The target is a YgiT-type zinc finger domain-containing protein from Clostridia.

Target sequence: MKNDQSICPVCGGTLEEKLIQLDFRYKGRLIVIEGVPAQVCKDCGEQLISARTSKDIDVLLDSDIKPIKQINVPVLPFRHIAQA

Starting nanobody, numbered sequentially along the chain: QVQLVESGGGLVQAGGSLRLSCAASGRTSDIVSMGWFRQAPGKEREIVGAINLGNGIKYYADSVRGRVTISRDYAQNTVYLQMNSLKPEDTAVYYCAADEDPSRLLFTDASGVDYWGQGTQVTVSS

Folding the sequences together gives this model.
């Protein structure tokens, strides 16, 4: 059954249940979590998570679970372009 | 430390709108998430919603879903709460909250809050 929570609070559009990728800084490192359950607005892109999902992520971050993979992230100097 | 200062509270008629602001100052670089709580007379302080300042992911309590929006001005370390379709039961002191726990995506209850603002009164008349 669908409820009022399928309406985007930002734009009034339609929220869809999706698994998303979240990236954020954790203790100074860029961390990526795949497969996070979220509501995503198909009209404006707003992303919402439930309280349960947020707490599950907290447990994951505090655990000893090892990363499934590592990615290389380029670090670009803004001033490099200006000095060329 | 971090200081949080709310503004924008006041008296509004039912069905009206208000926008609250929370400015963060001090050592703000370690703040992970910010958000809003409220406390009605004689009730426990309850969450309204939260935003992660890095990635923008948000949480809203069911009691306010569809009527409130949290947004952020990254350049000014300011978080906003836009409230629409206000009801008398929304009458409360609204508190800005912030969390510095790097092991947490965002708070969903008061146990994750490291800093509180002084509060701003919102009164919704019928």
């Amino acid at each position: 059954m669908k409820n009022d929570q399928s309406i985007c609070p930002v734009c009034g559009g339609t929220l869809e249940e999706k698994l998303i990728q979240l990236d954020f800084r954790y203790k100074g490192r860029l961390i990526v979590i795949e497969g996070v359950p979220a509501q995503v607005c198909k009209d404006c892109g707003e992303q919402l998570i439930s309280a349960r999902t947020s707490k599950d992520i907290d447990v994951l971050l505090d655990s000893d679970i090892k990363p499934i993979k590592q990615i290389n992230v380029p670090v670009l100097p803004f001033r490099h372009i200006a000095q060329a | 430390q971090v200081q949080l200062v709310e503004s924008g509270g006041g008296l509004v008629q039912a069905g009206g709108s208000l926008r609250l602001s929370c400015a963060a100052s001090g050592r703000t670089s370690d703040i992970v998430s910010m958000g809003w709580f409220r406390q009605a007379p004689g009730k426990e302080r309850e969450i309204v919603g939260a935003i992660n300042l890095g990635n923008g992911i948000k949480y809203y309590a069911d009691s306010v879903r569809g009527r409130v929006t949290i947004s952020r001005d990254y350049a000014q370390n300011t978080v906003y709460l836009q409230m629409n379709s206000l009801k008398p039961e929304d009458t409360a002191v609204y508190y800005c909250a912030a969390d510095e726990d790097p092991s947490r995506l965002l708070f969903t209850d008061a146990s994750g809050v490291d800093y509180w603002g002084q509060g701003t009164q919102v009164t919704v008349s019928s």

All structures and effects on binding described here were computed, not measured.

## Candidate 1: P102M and S103I

In the binder's CDR3, Pro102 lay against target Lys27 and Ser103 against target Tyr26. With P102M and S103I together, predicted binding was unchanged, and the starting design remained the template. Ile103 still met Tyr26, while Met102 only grazed Tyr26 and Lys27, so the added hydrophobic bulk apparently found little to bury.

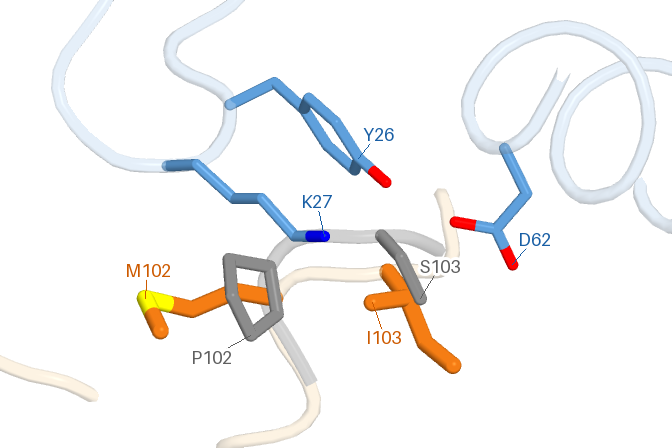
P102M and S103I near target Tyr26 and Lys27, with old side chains in gray, new ones in orange and target residues in blue. These views use one predicted model apiece and draw its polar contacts as dashes; the text follows the consensus of the predictions, so the two can differ.

## Candidate 2: I57V

I57V trimmed a methyl group from a CDR2 side chain that rested on target strand residues Leu22, Gln47, Leu48 and Ile49. The prediction was level, and the template stayed. Valine lost Leu48 but kept the others, while binder Leu105 picked up target Ile49, perhaps compensating.

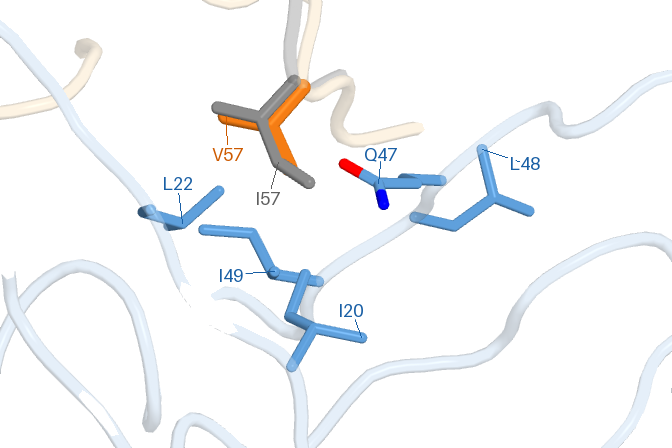
I57V beside target Leu22, Gln47, Leu48 and Ile49.

## Candidate 3: S103R

S103R put a long, positive side chain where the binder's serine had touched target Tyr26. It brought neither a predicted gain nor a loss and was set aside. The arginine only brushed target Asp58, Leu61 and Asp62, forming no salt bridge with either acid.

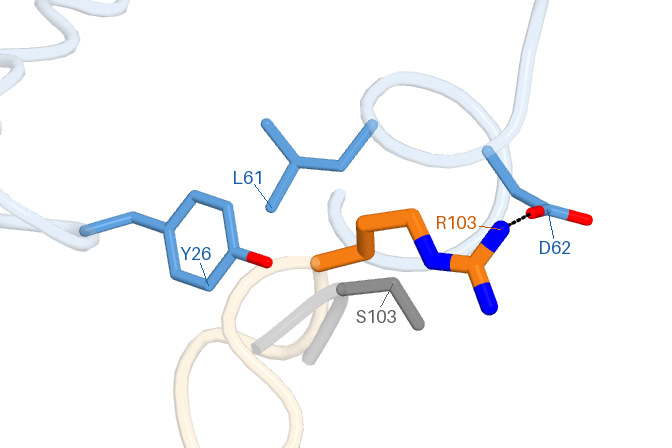
S103R with target Tyr26, Leu61 and Asp62.

## Candidate 4: L105I and L106T

L105I and L106T altered neighboring CDR3 leucines. Leu105 had nestled against target Leu22, Phe24 and Ile57, and the backbones of the two leucines hydrogen-bonded to Asp58 and Ser54, respectively, on the target helix. Predicted binding was reduced, so the pair was dropped. No reliable placement of the binder emerged. Adjacent beta-branched residues may have strained the loop, though neither could be blamed individually.

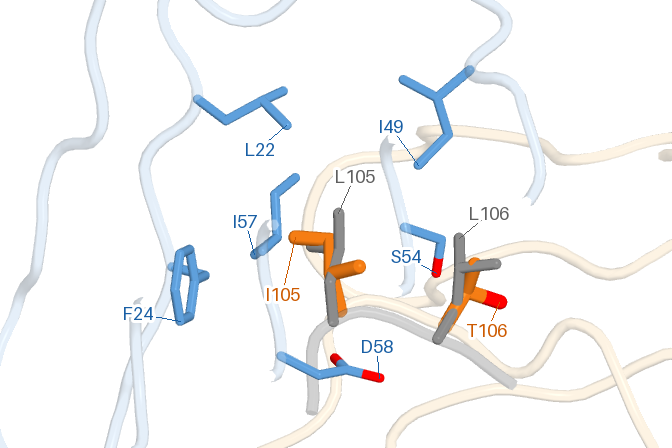
L105I and L106T among target Leu22, Phe24, Ser54, Ile57 and Asp58.

## Candidate 5: I57Y and D109Y

I57Y enlarged the binder side chain lying on target Leu22 and Gln47 to Ile49, while D109Y removed the CDR3 acid that paired with target Lys55. This candidate came out behind in the prediction and was discarded. Its binding geometry was uncertain; crowding at position 57, loss of the salt bridge or both could have been responsible.

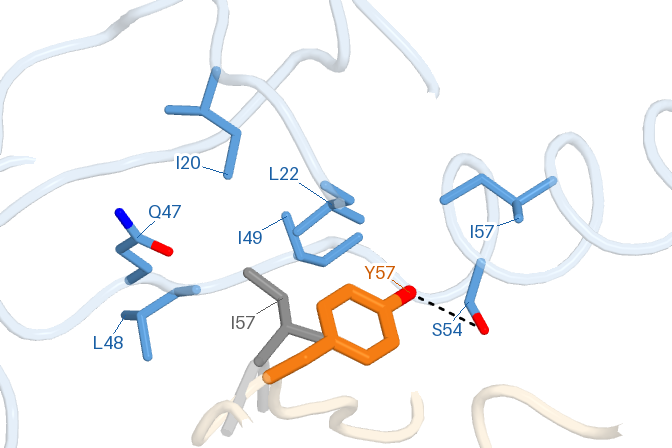
I57Y with target Leu22, Gln47, Leu48 and Ile49.

## Candidate 6: L106I

L106I changed the branching of a binder residue that held target Ser54 through a backbone hydrogen bond. Predicted binding did not shift, and the template kept leucine. Isoleucine made the same bond, suggesting that beta branching at 106 alone was tolerable.

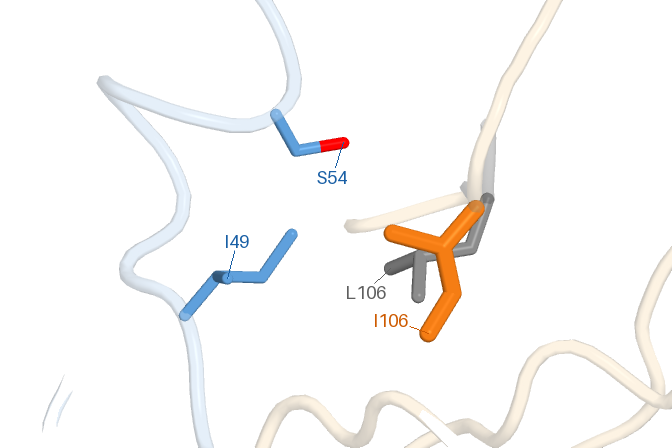
L106I next to target Ile49 and Ser54.

## Candidate 7: G56P and Y59F

In CDR2, G56P replaced a glycine with no persistent target contact, and Y59F took the hydroxyl off a tyrosine lying against target Ser50 and Ala51. The result was a predicted loss, and neither was kept. The complex could not be modelled with confidence. Proline may have forbidden a backbone conformation open to glycine, or the hydroxyl may have mattered.

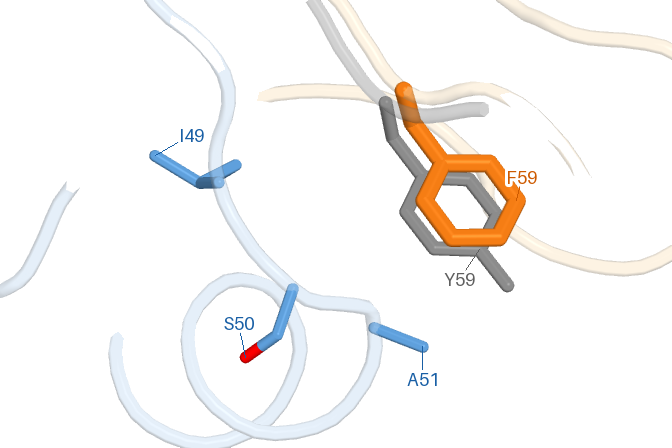
Y59F beside target Ile49, Ser50 and Ala51.

## Candidate 8: L105S

L105S put a small polar residue in place of the binder leucine that contacted target Leu22, Phe24 and Ile57 and made a backbone bond to Asp58. Predicted binding improved, and this became the template.

Ser105 kept Phe24 and the backbone bond, and added a side-chain hydrogen bond to Asp58. Nearby, binder Pro102 settled against target Tyr26, while binder Arg104 lost its packing with Asp58. The site, where hydrophobic residues border an acid, seemed to reward a hydrogen-bond donor more than leucine's bulk.

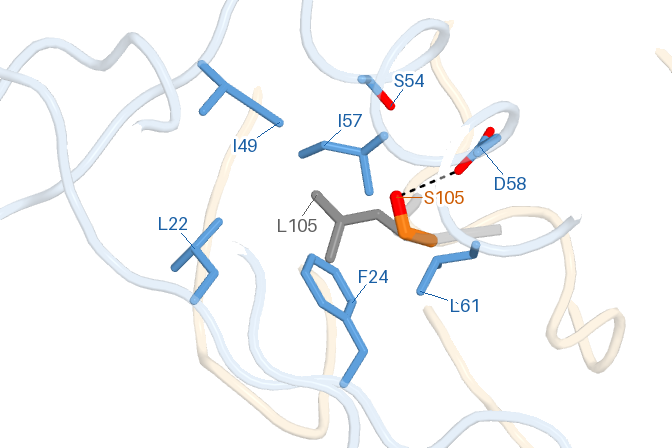
L105S among target Leu22, Phe24, Ile57 and Asp58.

## Candidate 9: I57V

I57V returned, now alongside Ser105, again shortening the binder isoleucine that touched target Leu22, Gln47, Leu48 and Ile49. This time it came out ahead in the prediction and joined the template. Valine shed Leu48 just as before, so its contacts did not explain the difference. Positions 57 and 105 both bordered target Leu22, and the best fit at one may have depended on the other.

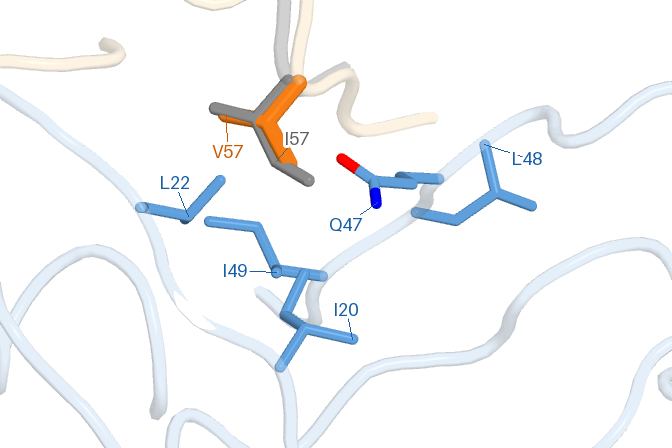
I57V against target Leu22, Gln47, Leu48 and Ile49.

## Candidate 10: Y59W and L106E

Y59W enlarged the binder ring over target Ser50 and Ala51, and L106E charged a position that now touched target Ile49 as well as bonding to Ser54. Predicted binding fell sharply, and the template stood. With no trustworthy complex to inspect, an oversized ring and a carboxylate against hydrophobic Ile49 both remained plausible causes.

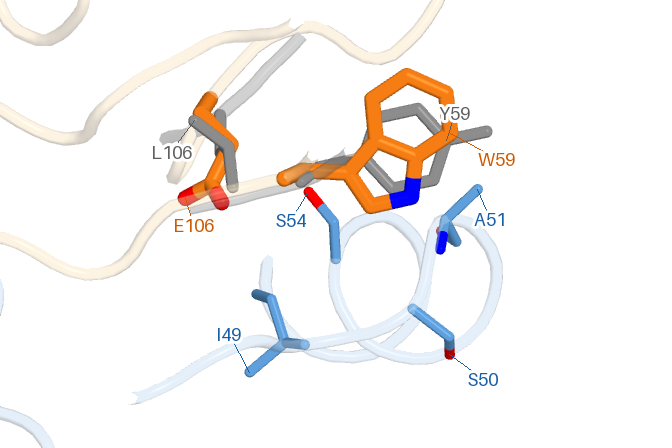
Y59W and L106E near target Ile49, Ser50, Ala51 and Ser54.

## Candidate 11: Y59E

Y59E alone exchanged the binder tyrosine on target Ser50 and Ala51 for an acid. A large predicted loss followed, and it was rejected. The binder no longer had a well-defined placement. Tyrosine probably covered the start of the target helix in a way that a flexible, charged side chain could not.

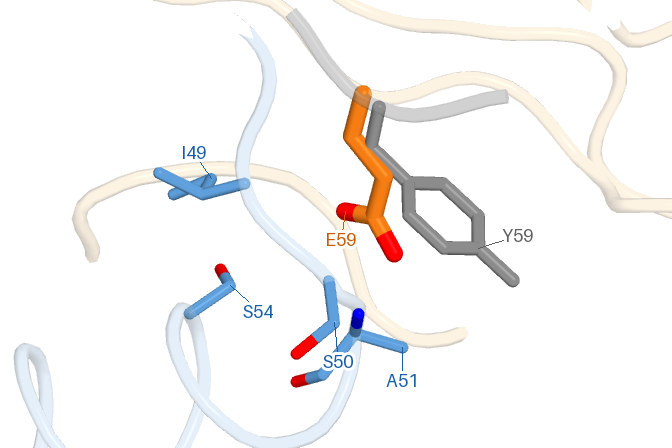
Y59E with target Ile49, Ser50, Ala51 and Ser54.

## Candidate 12: F107P and T108V

In CDR3, F107P replaced a phenylalanine that made no lasting target contact, and T108V swapped a hydroxyl for a methyl beside target Ala51. The pair gave a predicted gain and was carried forward.

Pro107 also stayed clear of the target, while Val108 touched both Ala51 and Lys55. Binder Ser105 gained hydrogen bonds to the backbone and side chain of target Ser54 and a contact with target Ile57, although binder Leu106 lost its bond to Ser54. Proline may have stiffened the loop and valine may have suited the nonpolar patch, but their contributions were not separated.

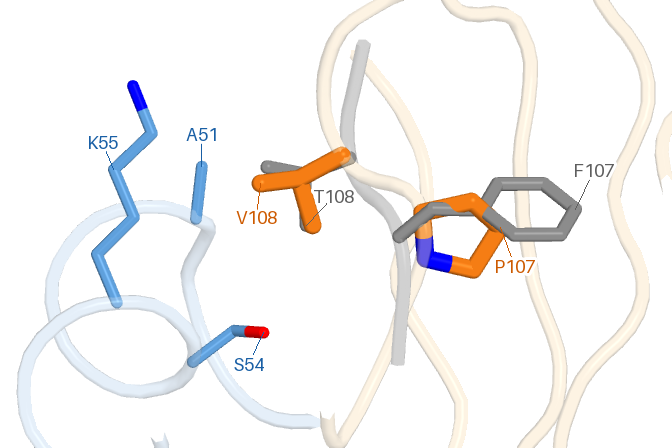
F107P and T108V beside target Ala51, Ser54 and Lys55.

## Candidate 13: K58M and S103G

Binder Lys58 formed a salt bridge with target Glu46 and paired its backbone with Gln47 and Ile49, while binder Ser103 touched target Tyr26 and Asp62. With K58M and S103G, predicted binding was improved, and both entered the template.

Met58 preserved the backbone pairing and traded the salt bridge for packing on target Val10 and Leu48. Gly103 merely skimmed the target. Burying hydrophobic surface may have been worth more than the ion pair, although glycine's flexibility could also have helped.

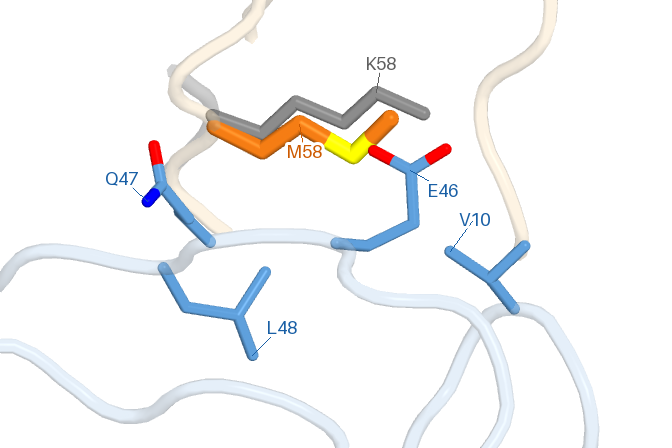
K58M among target Val10, Glu46, Gln47 and Leu48.

## Candidate 14: Y59M and L106S

Y59M removed the binder ring from target Ser50 and Ala51, and L106S shrank the leucine resting on target Ile49 and Ser54. The candidate came out far behind in the prediction and was not adopted.

Met59 reached Ile49, Ser50 and Ala51, and Ser106 hydrogen-bonded to Ser54 but left Ile49. Despite small additions elsewhere, binder Val108 lost target Ala51 and binder Arg65 lost a bond to target Gln5. The new contacts presumably could not replace the fit of the ring, the leucine or both.

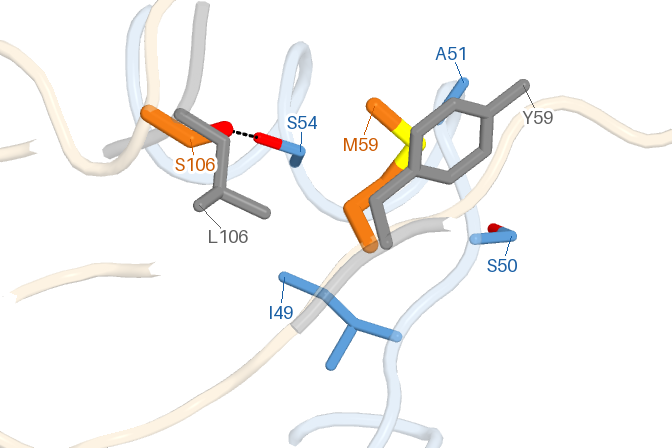
Y59M and L106S with target Ile49, Ser50, Ala51 and Ser54.

## Candidate 15: S105K

S105K lengthened the binder serine that touched target Phe24 and Ile57 and hydrogen-bonded to Ser54 and Asp58. Predicted binding held steady, so serine stayed.

Lysine kept the backbone bond to Asp58, lay along target Phe24, Tyr26 and Leu61, and donated a hydrogen bond to the Arg25 backbone. Binder Asp101 also engaged target Tyr26 and Lys27. These contacts apparently offset those lost, showing that a long donor could be accommodated too.

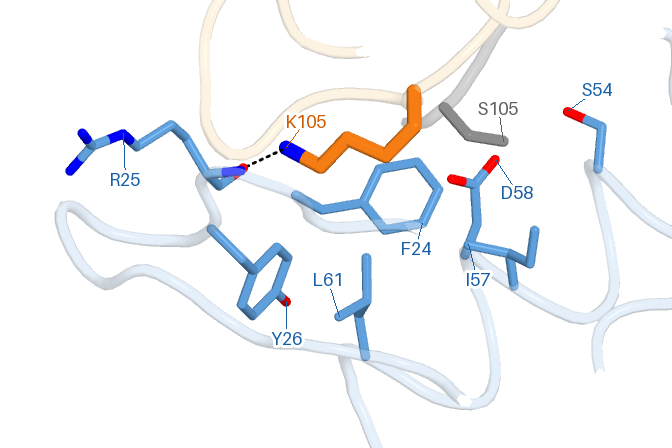
S105K among target Phe24, Arg25, Tyr26, Asp58 and Leu61.

## Candidate 16: V57A and R104N

V57A cut back the binder valine on target Leu22, Gln47 and Ile49, and R104N replaced a CDR3 arginine that only grazed target Asp58. The prediction was essentially the same, and the template was retained.

Ala57 kept only Leu22, and Asn104 remained peripheral. Binder Ser105 lost target Ile57 and its bond to the Ser54 backbone, but binder Asp101 gained target Tyr26 and bonds to the Lys27 and Gly28 backbones, possibly balancing the losses.

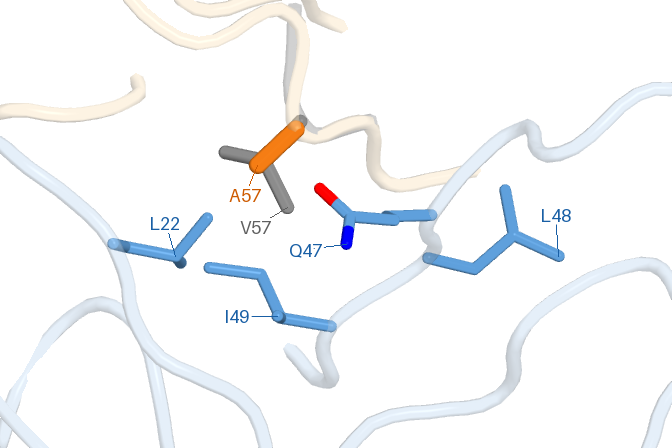
V57A beside target Leu22, Gln47, Leu48 and Ile49.

## What this target wants from a binder

The best design was candidate 13, carrying I57V, K58M, S103G, L105S, F107P and T108V. Its interface was modelled with confidence, and its predicted binding was far better than that of the starting nanobody.

Final sequence: QVQLVESGGGLVQAGGSLRLSCAASGRTSDIVSMGWFRQAPGKEREIVGAINLGNGVMYYADSVRGRVTISRDYAQNTVYLQMNSLKPEDTAVYYCAADEDPGRSLPVDASGVDYWGQGTQVTVSS

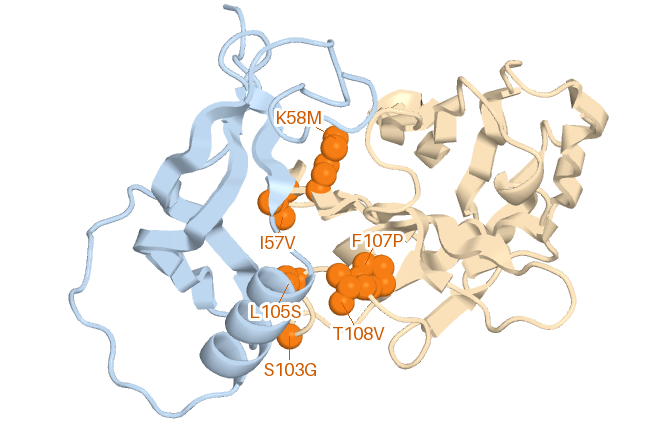
The final complex, with the target in pale blue, the binder in pale orange and side chains that differ from the start as orange spheres.

In CDR2, the predictions favored a compact aliphatic residue at 57, backbone pairing between 58 and target Gln47 and Ile49, and tyrosine at 59. Methionine at 58, adopted together with Gly103, covered target Val10 and Leu48. Binder Asn55 and framework residues Tyr60, Arg65 and Thr69 extended the interface, but were never varied.

In CDR3, the predictions favored a hydrogen-bond donor at 105, with serine engaging target Ser54 and Asp58 and lysine doing about as well. They also favored a hydrophobic residue at 106 and the Pro107 and Val108 pair, with Asp109 retained opposite target Lys55. Larger side chains at 102 and 103 offered no predicted benefit.

The clearest thing to avoid was replacing Tyr59: every candidate that did so lost predicted binding, though only glutamate was tested alone. Polar residues at 106, isoleucine at 105, proline at 56 and tyrosine at 57 or 109 also warrant caution, but each appeared only in pairs that the predictions disfavored.